# Mutating a nanobody against the ribonuclease VapC

The target is VapC, a ribonuclease from Actinomycetota, and the binder is a 113-residue nanobody. Every structure and binding effect described here is computed; nothing has been measured.

Target sequence: MKVIDASAFIDSVSHGERGPALGLHLEDDLFAPDLLVSEVLAFLRRKLQQGKLTQAEADDLVQRFRRAPIEYLHTWPYAEQIWQWRHTMTAYDATYVALAADLGATLVTSDLRLARAAAGLVPVIAV

Starting nanobody, numbered sequentially rather than by an antibody scheme: QVQLQESGGGLVQAGGSLRLSCAASGNTFDINVMGWYRQAPGKEREFVAAITDRGSTNYADSVKGRFTISRDNAKNTVYLQMNSLKPEDTAVYYCASIAPLYWGQGTQVTVSS

Here is the predicted structure of the unmutated complex.
Amino acid sequence: MKVIDASAFIDSVSHGERGPALGLHLEDDLFAPDLLVSEVLAFLRRKLQQGKLTQAEADDLVQRFRRAPIEYLHTWPYAEQIWQWRHTMTAYDATYVALAADLGATLVTSDLRLARAAAGLVPVIAV
Amino acid sequence: QVQLQESGGGLVQAGGSLRLSCAASGNTFDINVMGWYRQAPGKEREFVAAITDRGSTNYADSVKGRFTISRDNAKNTVYLQMNSLKPEDTAVYYCASIAPLYWGQGTQVTVSS
């Protein structure tokens, strides 16, 4: 089982060839908190606004995201755990870490801040 | 606000089978995942298996192919079918949800040669 964040998803699909290491790790069953949806879409919107994606490219990435074989789990059951970690990580990071811990899964990310937050709590693959 | 109660532990001969149960009560709508952990004497508690509400499963390498986790959503109950038991499987088995937040009290499994 792998839990993925937005950075891992976007890096795996944006540059194909730059993601062989991500691609190998993403050949497992994929899981994410429902927070992932907002984070991916917000990232794509920012890239579109910055002129770093065309509208057609952004629309294609949204459809690829919708088709991705990811099992989504609700964020709200982790509210107490997220609160207990409030002094050591952001609520956003704690959501991914809590789900990975609950599943006994490995967290896959290319975000070094999330990787550091998860270190020592769950297995991490930082790419 | 979730309470977890394990049952089904006991003494079994090596190569035998045992089925553990974990009944969840209280605010069970808060449960994404239910799992099993174990703690042998003098060791840290270790992950055994987990199952999502949709039935996706994860196993520790040490138990793959021998143990099967399942759930009955109508009863809010999770099961651990343990086959081909070894003396190394001797431990207190804990049911858990929202790990490490909610734990059962544990059930002893002893595998004799």
């Amino acid at each position: 089982m792998k839990v993925i964040d937005a950075s891992a998803f976007i890096d795996s699909v944006s540059h194909g060839e730059r993601g062989p290491a991500l691609g190998l790790h993403l050949e497992d069953d994929l899981f994410a908190p429902d927070l992932l949806v907002s984070e991916v879409l917000a990232f794509l919107r920012r890239k579109l606004q910055q002129g770093k994606l065309t509208q057609a490219e952004a629309d294609d990435l949204v459809q690829r995201f919708r088709r991705a074989p990811i099992e989504y789990l609700h964020t709200w059951p982790y509210a107490e755990q997220i609160w207990q970690w409030r002094h050591t990580m952001t609520a956003y990071d704690a959501t991914y870490v809590a789900l990975a811990a609950d599943l006994g899964a490995t967290l896959v990310t290319s975000d070094l801040r999330l990787a550091r937050a998860a270190a020592g709590l769950v297995p991490v693959i930082a790419v | 606000q979730v309470q977890l109660q394990e049952s089904g532990g006991g003494l079994v001969q090596a190569g035998g089978s045992l089925r553990l149960s974990c009944a969840a009560s209280g605010n069970t709508f808060d449960i994404n995942v239910m799992g099993w952990y174990r703690q042998a004497p003098g060791k840290e508690r270790e992950f055994v298996a987990a199952i999502t509400d949709r039935g996706s499963t994860n196993y520790a390498d040490s138990v793959k192919g021998r143990f099967t986790i399942s759930r009955d959503n109508a009863k809010n109950t999770v099961y651990l079918q343990m086959n081909s038991l070894k003396p190394e499987d001797t431990a207190v088995y804990y049911c858990a949800s929202i790990a490490p937040l909610y734990w059962g009290q544990g059930t002893q499994v002893t595998v004799s040669s």

The site on VapC combines strand residues Phe31, Glu71 and Leu73, a helical stretch from Trp76 to Gln84, and a helix end running from Ala98 into the loop at Gly104. Each step mutates the nanobody's parent sequence, meaning the best design so far.

## Step 1: p.Asn32Ala and p.Ile98Val

In CDR1, Asn32 hydrogen-bonds to the target's Tyr78 and His74 backbone. In CDR3, Ile98 lies against target Pro77 and Tyr78. With these mutations, predicted binding is diminished. No reliable complex emerges, perhaps because both side chains shrink over the same patch.

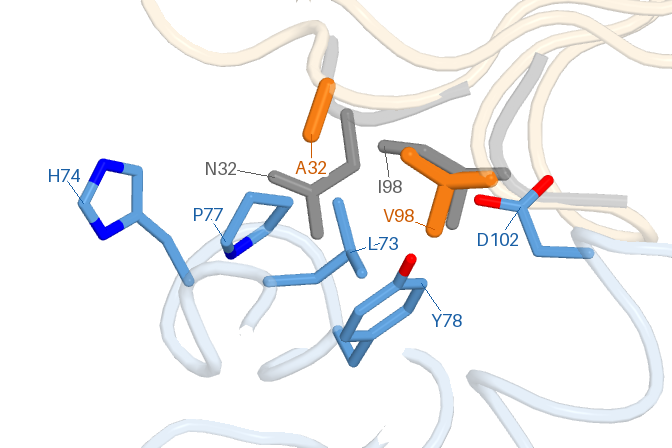
p.Asn32Ala and p.Ile98Val near target His74, Pro77 and Tyr78, with old side chains gray, new ones orange and target residues blue. Only one of the repeated predictions is pictured each time, with dashes for its possible hydrogen bonds; the text counts only contacts that most of the models share.

## Step 2: p.Thr52Val and p.Tyr102His

Thr52 in CDR2 hydrogen-bonds to target Glu71 and touches Leu73, while CDR3's Tyr102 grazes target Glu80. This mutant is expected to bind far less avidly than the parent sequence. Its placement is uncertain, but valine lacks the hydroxyl that Glu71 accepts, a plausible cost.

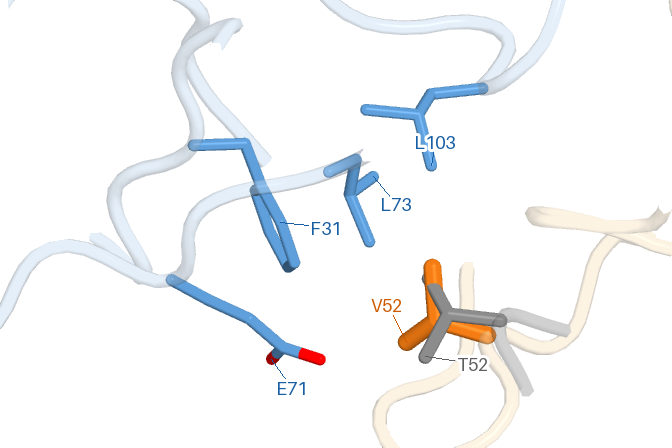
p.Thr52Val beside target Glu71 and Leu73.

## Step 3: p.Phe29Trp and p.Ala99Thr

Phe29 in CDR1 makes no lasting contact, whereas the backbone of CDR3's Ala99 hydrogen-bonds to target Asp102. The prediction is strongly affinity-reducing. There is no dependable complex to inspect; branched threonine may crowd that backbone bond, though tryptophan could also disturb CDR1.

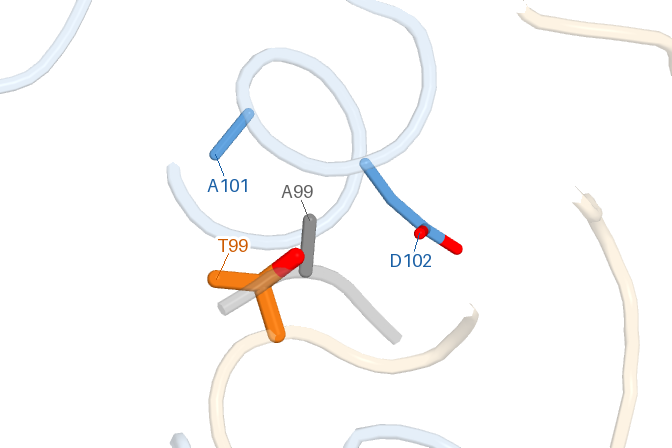
p.Ala99Thr beside target Ala101 and Asp102.

## Step 4: p.Asn32Ser and p.Pro100His

Asn32 holds its hydrogen bonds to target His74 and Tyr78, and CDR3's Pro100 only brushes target Gln81. The modelled grip tightens, and this becomes the parent sequence. Ser32 gives up those bonds, but His100 rests on target Ala101 and hydrogen-bonds to its backbone. Carbonyls at a helix end often lack partners, so a donor probably suits this spot, although the serine may contribute too.

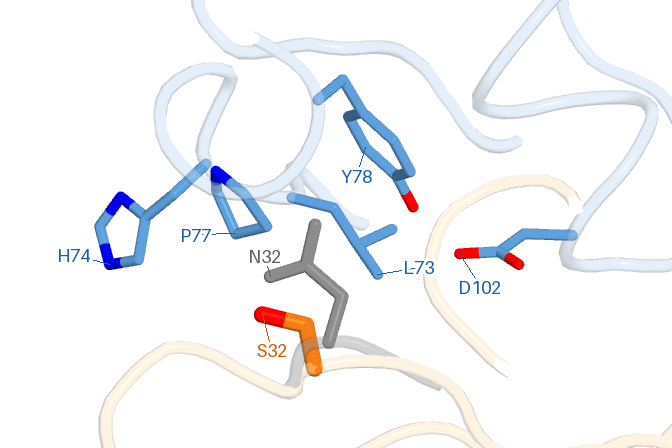
p.Asn32Ser near target Leu73, His74, Pro77 and Tyr78.

## Step 5: p.Asp30Tyr and p.Ser97Arg

Asp30 in CDR1 hydrogen-bonds to target Trp76 and touches Pro77; CDR3's Ser97 skims target Asp102. Per the model, the pair probably impairs recognition. Tyr30 spreads over target His74, Trp76 and Pro77 without the hydrogen bond, and Arg97 forms no salt bridge. The added bulk seems to buy little.

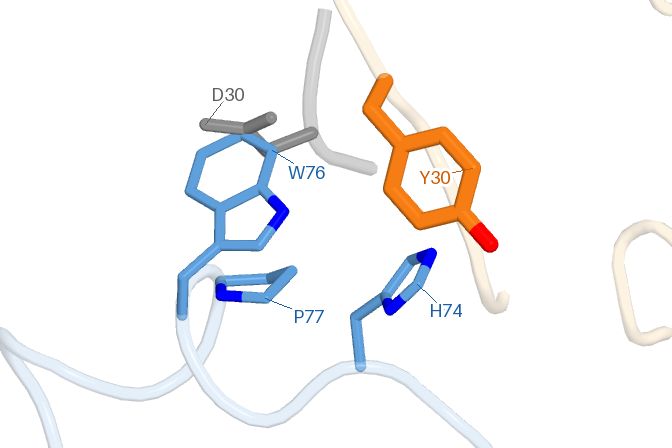
p.Asp30Tyr against target His74, Trp76 and Pro77.

## Step 6: p.Ser32Asn and p.Leu101Pro

Ser32 lightly touches target Leu73 and Pro77, and CDR3's Leu101 leans on target Glu80. Computed binding appears diminished. Asn32 recovers its hydrogen bonds, but Pro101 hardly reaches Glu80, and the bonds from binder Asp30 to target Trp76 and binder Tyr37 to target Ala101 disappear. Proline may be reshaping CDR3.

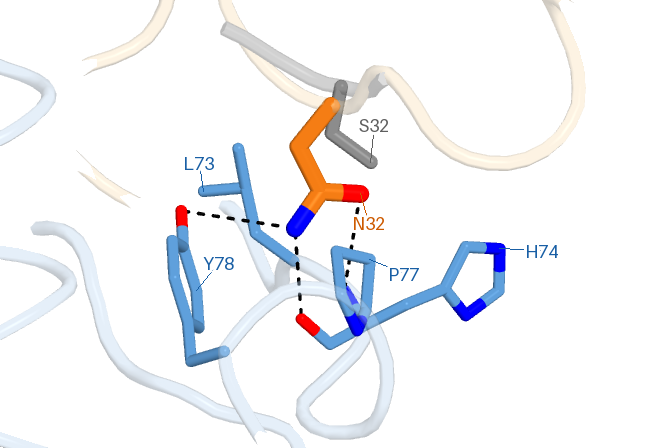
p.Ser32Asn near target Leu73, His74 and Tyr78.

## Step 7: p.Asp30Tyr and p.Asn58His

Asp30 bonds to target Trp76, while CDR2's Asn58 touches target Met1 and hydrogen-bonds to the backbone of Leu103 and Gly104. This mutant is predicted to bind far less avidly, and it finds no convincing position. Since Tyr30 allowed a complex in step 5, suspicion falls on histidine, whose ring may not reproduce the amide's bonds.

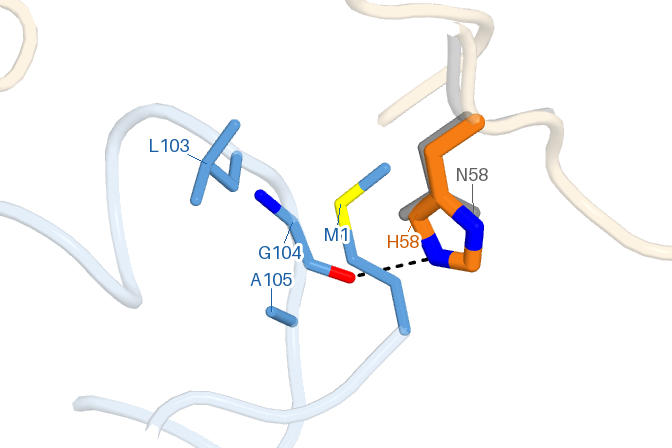
p.Asn58His beside target Met1, Leu103 and Gly104.

## Step 8: p.Ser32Lys and p.Ile98Asn

Ser32 sits loosely by target Leu73, and Ile98 now contributes mainly a backbone bond to target Asp102. The pair is computed to be roughly affinity-neutral and is not kept. Lys32 makes only glancing contacts. Asn98 bonds to the backbone of target Pro77, possibly offsetting lost bonds, including binder Tyr102's to target Glu80.

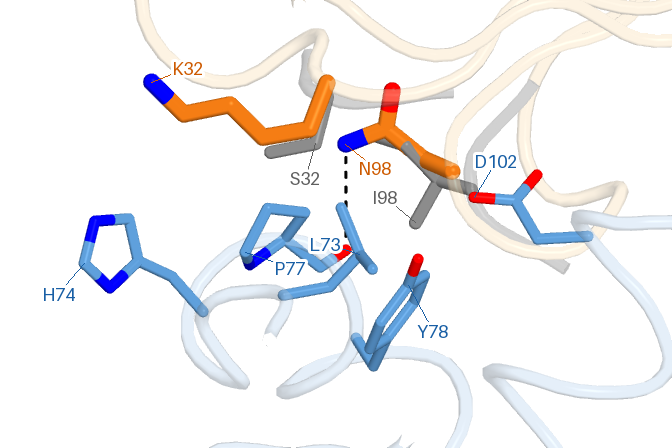
p.Ser32Lys and p.Ile98Asn near target Leu73, Pro77 and Asp102.

## Step 9: p.Ser56Thr and p.Ala99Lys

Ser56 in CDR2 touches target Phe31 and hydrogen-bonds to Glu71. Ala99 nestles among target Tyr78, Gln81 and Ala98. The predicted grip loosens sharply, leaving no trustworthy complex. Threonine keeps a hydroxyl, so the likelier problem is lysine in a space that fits a methyl group.

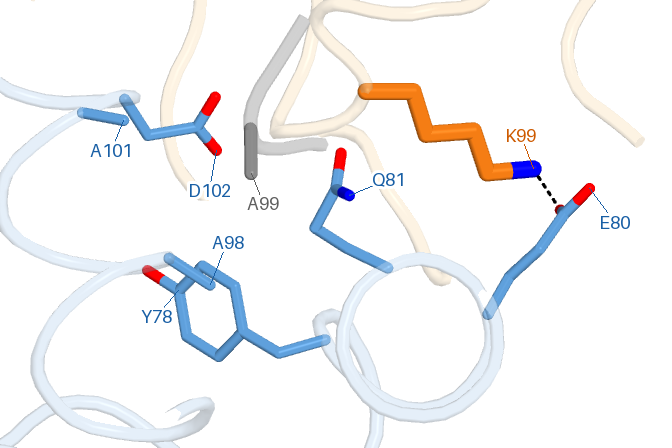
p.Ala99Lys among target Tyr78, Gln81, Ala98 and Asp102.

## Step 10: p.Ser56Tyr and p.Ile98Gly

Ser56 engages target Phe31 and Glu71, and Ile98's backbone bonds to target Asp102. The model suggests recognition is about unchanged, so the parent sequence stays. Tyr56 preserves both contacts, while Gly98 loses its bond. Target Glu71 trades binder Thr52's hydrogen bond for a salt bridge with binder Arg54, and such exchanges may cancel.

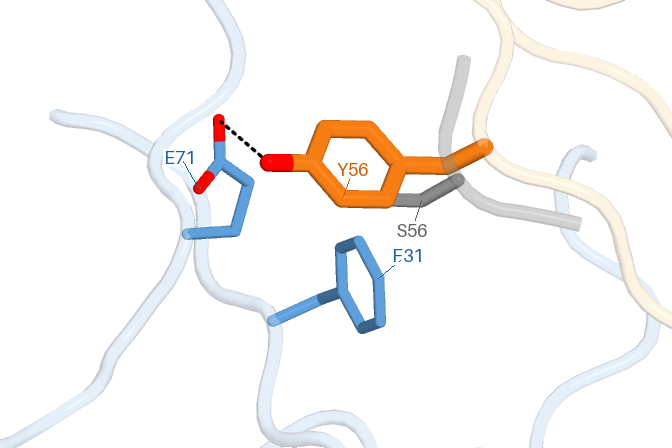
p.Ser56Tyr against target Phe31 and Glu71.

## Step 11: p.Ser32Thr and p.Tyr102Phe

Ser32 grazes target Leu73 and Pro77, and Tyr102 hydrogen-bonds to target Glu80. With these mutations, predicted binding weakens. Thr32 remains peripheral and Phe102 has no persistent contact, which points to the missing tyrosine hydroxyl.

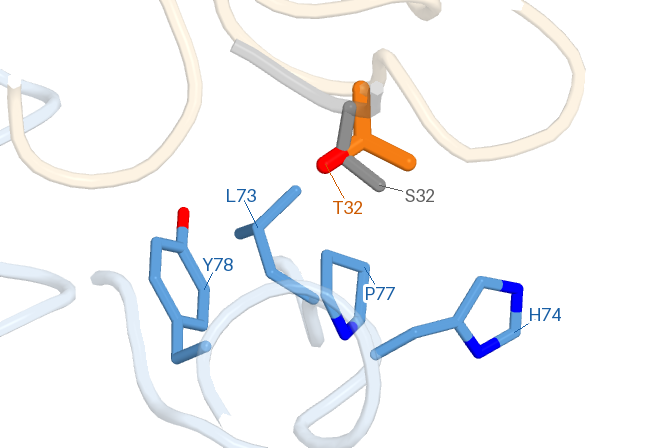
p.Ser32Thr near target Leu73, His74 and Tyr78.

## Step 12: p.Thr52Asn and p.Asn58Arg

Thr52 bonds to target Glu71, and Asn58 to the backbone of target Leu103 and Gly104. The mutant is expected to bind much less avidly. No credible arrangement is found; both residues probably depend on a precise reach, and either change could spoil it.

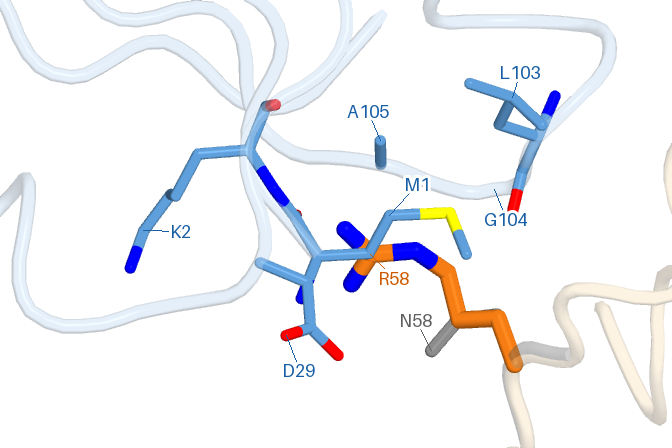
p.Asn58Arg, laid onto the earlier design's pose, near target Met1, Leu103 and Gly104.

## Step 13: p.Ser56Tyr and p.His100Pro

Ser56 meets target Phe31 and Glu71, while His100 bonds to the backbone of target Ala101. The computed effect is strongly affinity-reducing, with no settled complex. Tyr56 was accommodated in step 10, so losing histidine is the likelier cause. Pro100 did allow a complex in the starting design, however, so context seems to matter.

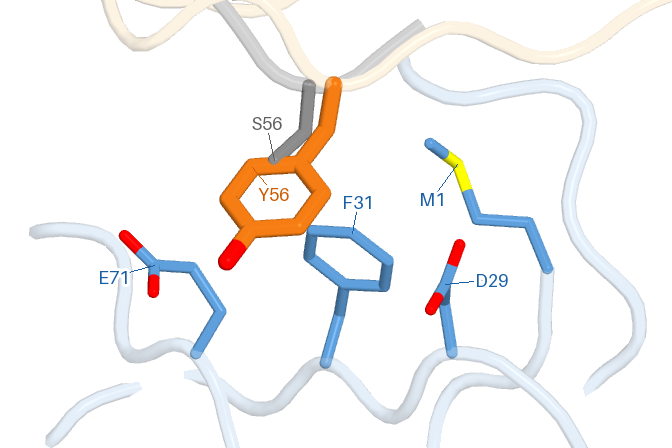
p.Ser56Tyr near target Phe31 and Glu71.

## Step 14: p.Asp30Asn and p.Ile98Gly

Asp30 hydrogen-bonds to target Trp76, and Ile98's backbone to target Asp102. The modelled grip tightens, giving a new parent sequence. Asn30 simply rests on Trp76, and Gly98 makes only faint contacts, so the contacts do not explain the gain. Removing a negative charge near an acidic surface, or freeing CDR3, might help.

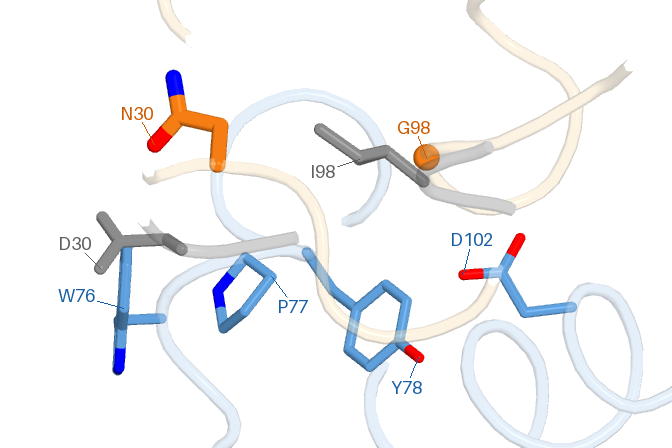
p.Asp30Asn and p.Ile98Gly near target Trp76, Pro77 and Asp102.

## Step 15: p.Ser32Thr and p.Tyr102Phe

In this parent sequence, Ser32 still skims target Leu73 and Pro77, and Tyr102 still bonds to target Glu80. Per the model, recognition is probably impaired. Thr32 adds little and Phe102 scarcely meets Glu80. As in step 11, the hydroxyl is implicated, though the mutations are never separated.

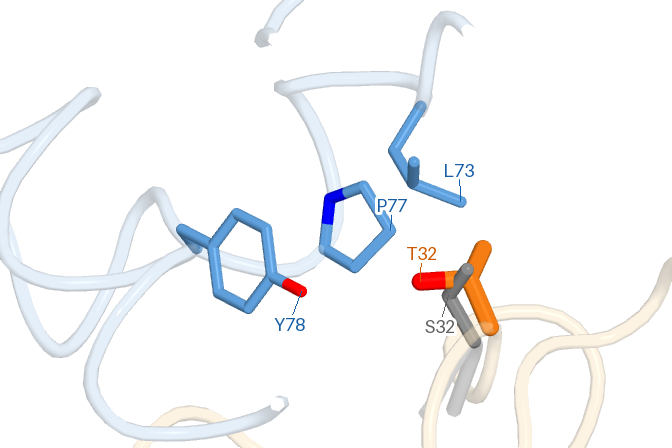
p.Ser32Thr near target Leu73, Pro77 and Tyr78.

## Step 16: p.Ala50Glu and p.Tyr102His

Ala50 in CDR2 sits against target Leu103, and Tyr102 reaches target Glu80. Predicted binding is greatly diminished, and the nanobody cannot be placed reliably. Glutamate would push a charge against a hydrophobic side chain, while the shorter histidine may miss Glu80.

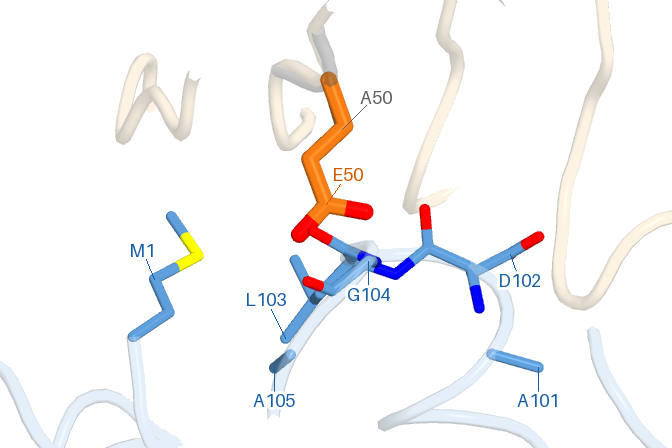
p.Ala50Glu, laid onto the earlier design's pose, near target Asp102, Leu103 and Gly104.

## Step 17: p.Gly98His and p.Leu101Ile

Gly98 hovers near target Tyr78, Gln81 and Asp102, and Leu101 lies on target Glu80 and Gln81. This mutant is predicted to bind more avidly and is kept. His98 settles against target Pro77, Ile101 retains leucine's contacts, and binder Ala99 gains a backbone bond to target Gln81. Together they probably seat CDR3 more snugly.

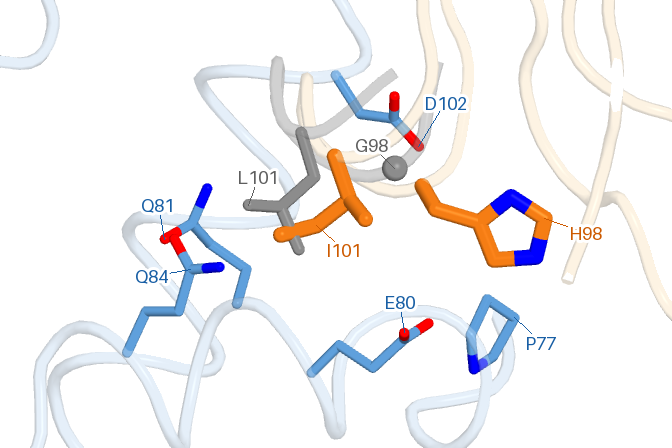
p.Gly98His and p.Leu101Ile against target Pro77, Glu80 and Gln81.

## The resulting design

The best design comes from step 17 and carries p.Asp30Asn, p.Asn32Ser, p.Ile98His, p.Pro100His and p.Leu101Ile. It is predicted to bind far better than the start, through a confidently modelled interface.

Final sequence: QVQLQESGGGLVQAGGSLRLSCAASGNTFNISVMGWYRQAPGKEREFVAAITDRGSTNYADSVKGRFTISRDNAKNTVYLQMNSLKPEDTAVYYCASHAHIYWGQGTQVTVSS

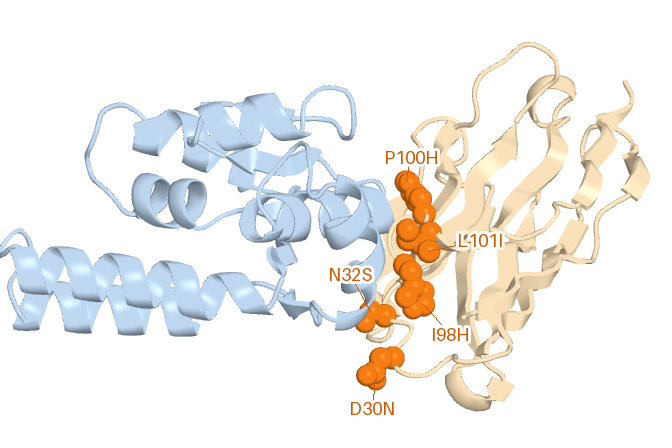
The whole complex, with the target pale blue, the binder pale orange and side chains that differ from the start as orange spheres.

## What VapC wants from a binder

Because the mutations come in pairs, individual preferences are inferences. The predictions favor a hydrophobic cradle for target Leu103, built from binder Val33, Phe47 and Ala50. Around it they favor well-placed hydrogen bonds: binder Thr52 and Ser56 to target Glu71, binder Asn58 to the backbone of target Leu103 and Gly104, and binder Tyr37 and His100 to that of target Ala101.

Along the target's helix, they favor a CDR3 with histidine at 98 against Pro77, a small alanine at 99 whose backbone reaches Gln81 and Asp102, an aliphatic residue at 101, and tyrosine at 102 for Glu80. In CDR1, the preferred design has neutral asparagine at 30 and serine at 32.

They argue against enlarging binder position 99, charging 50, putting proline at 100 or 101, and replacing Thr52, Asn58 or Tyr102. Binder positions 32, 56 and 98 appear to leave the most room for variation.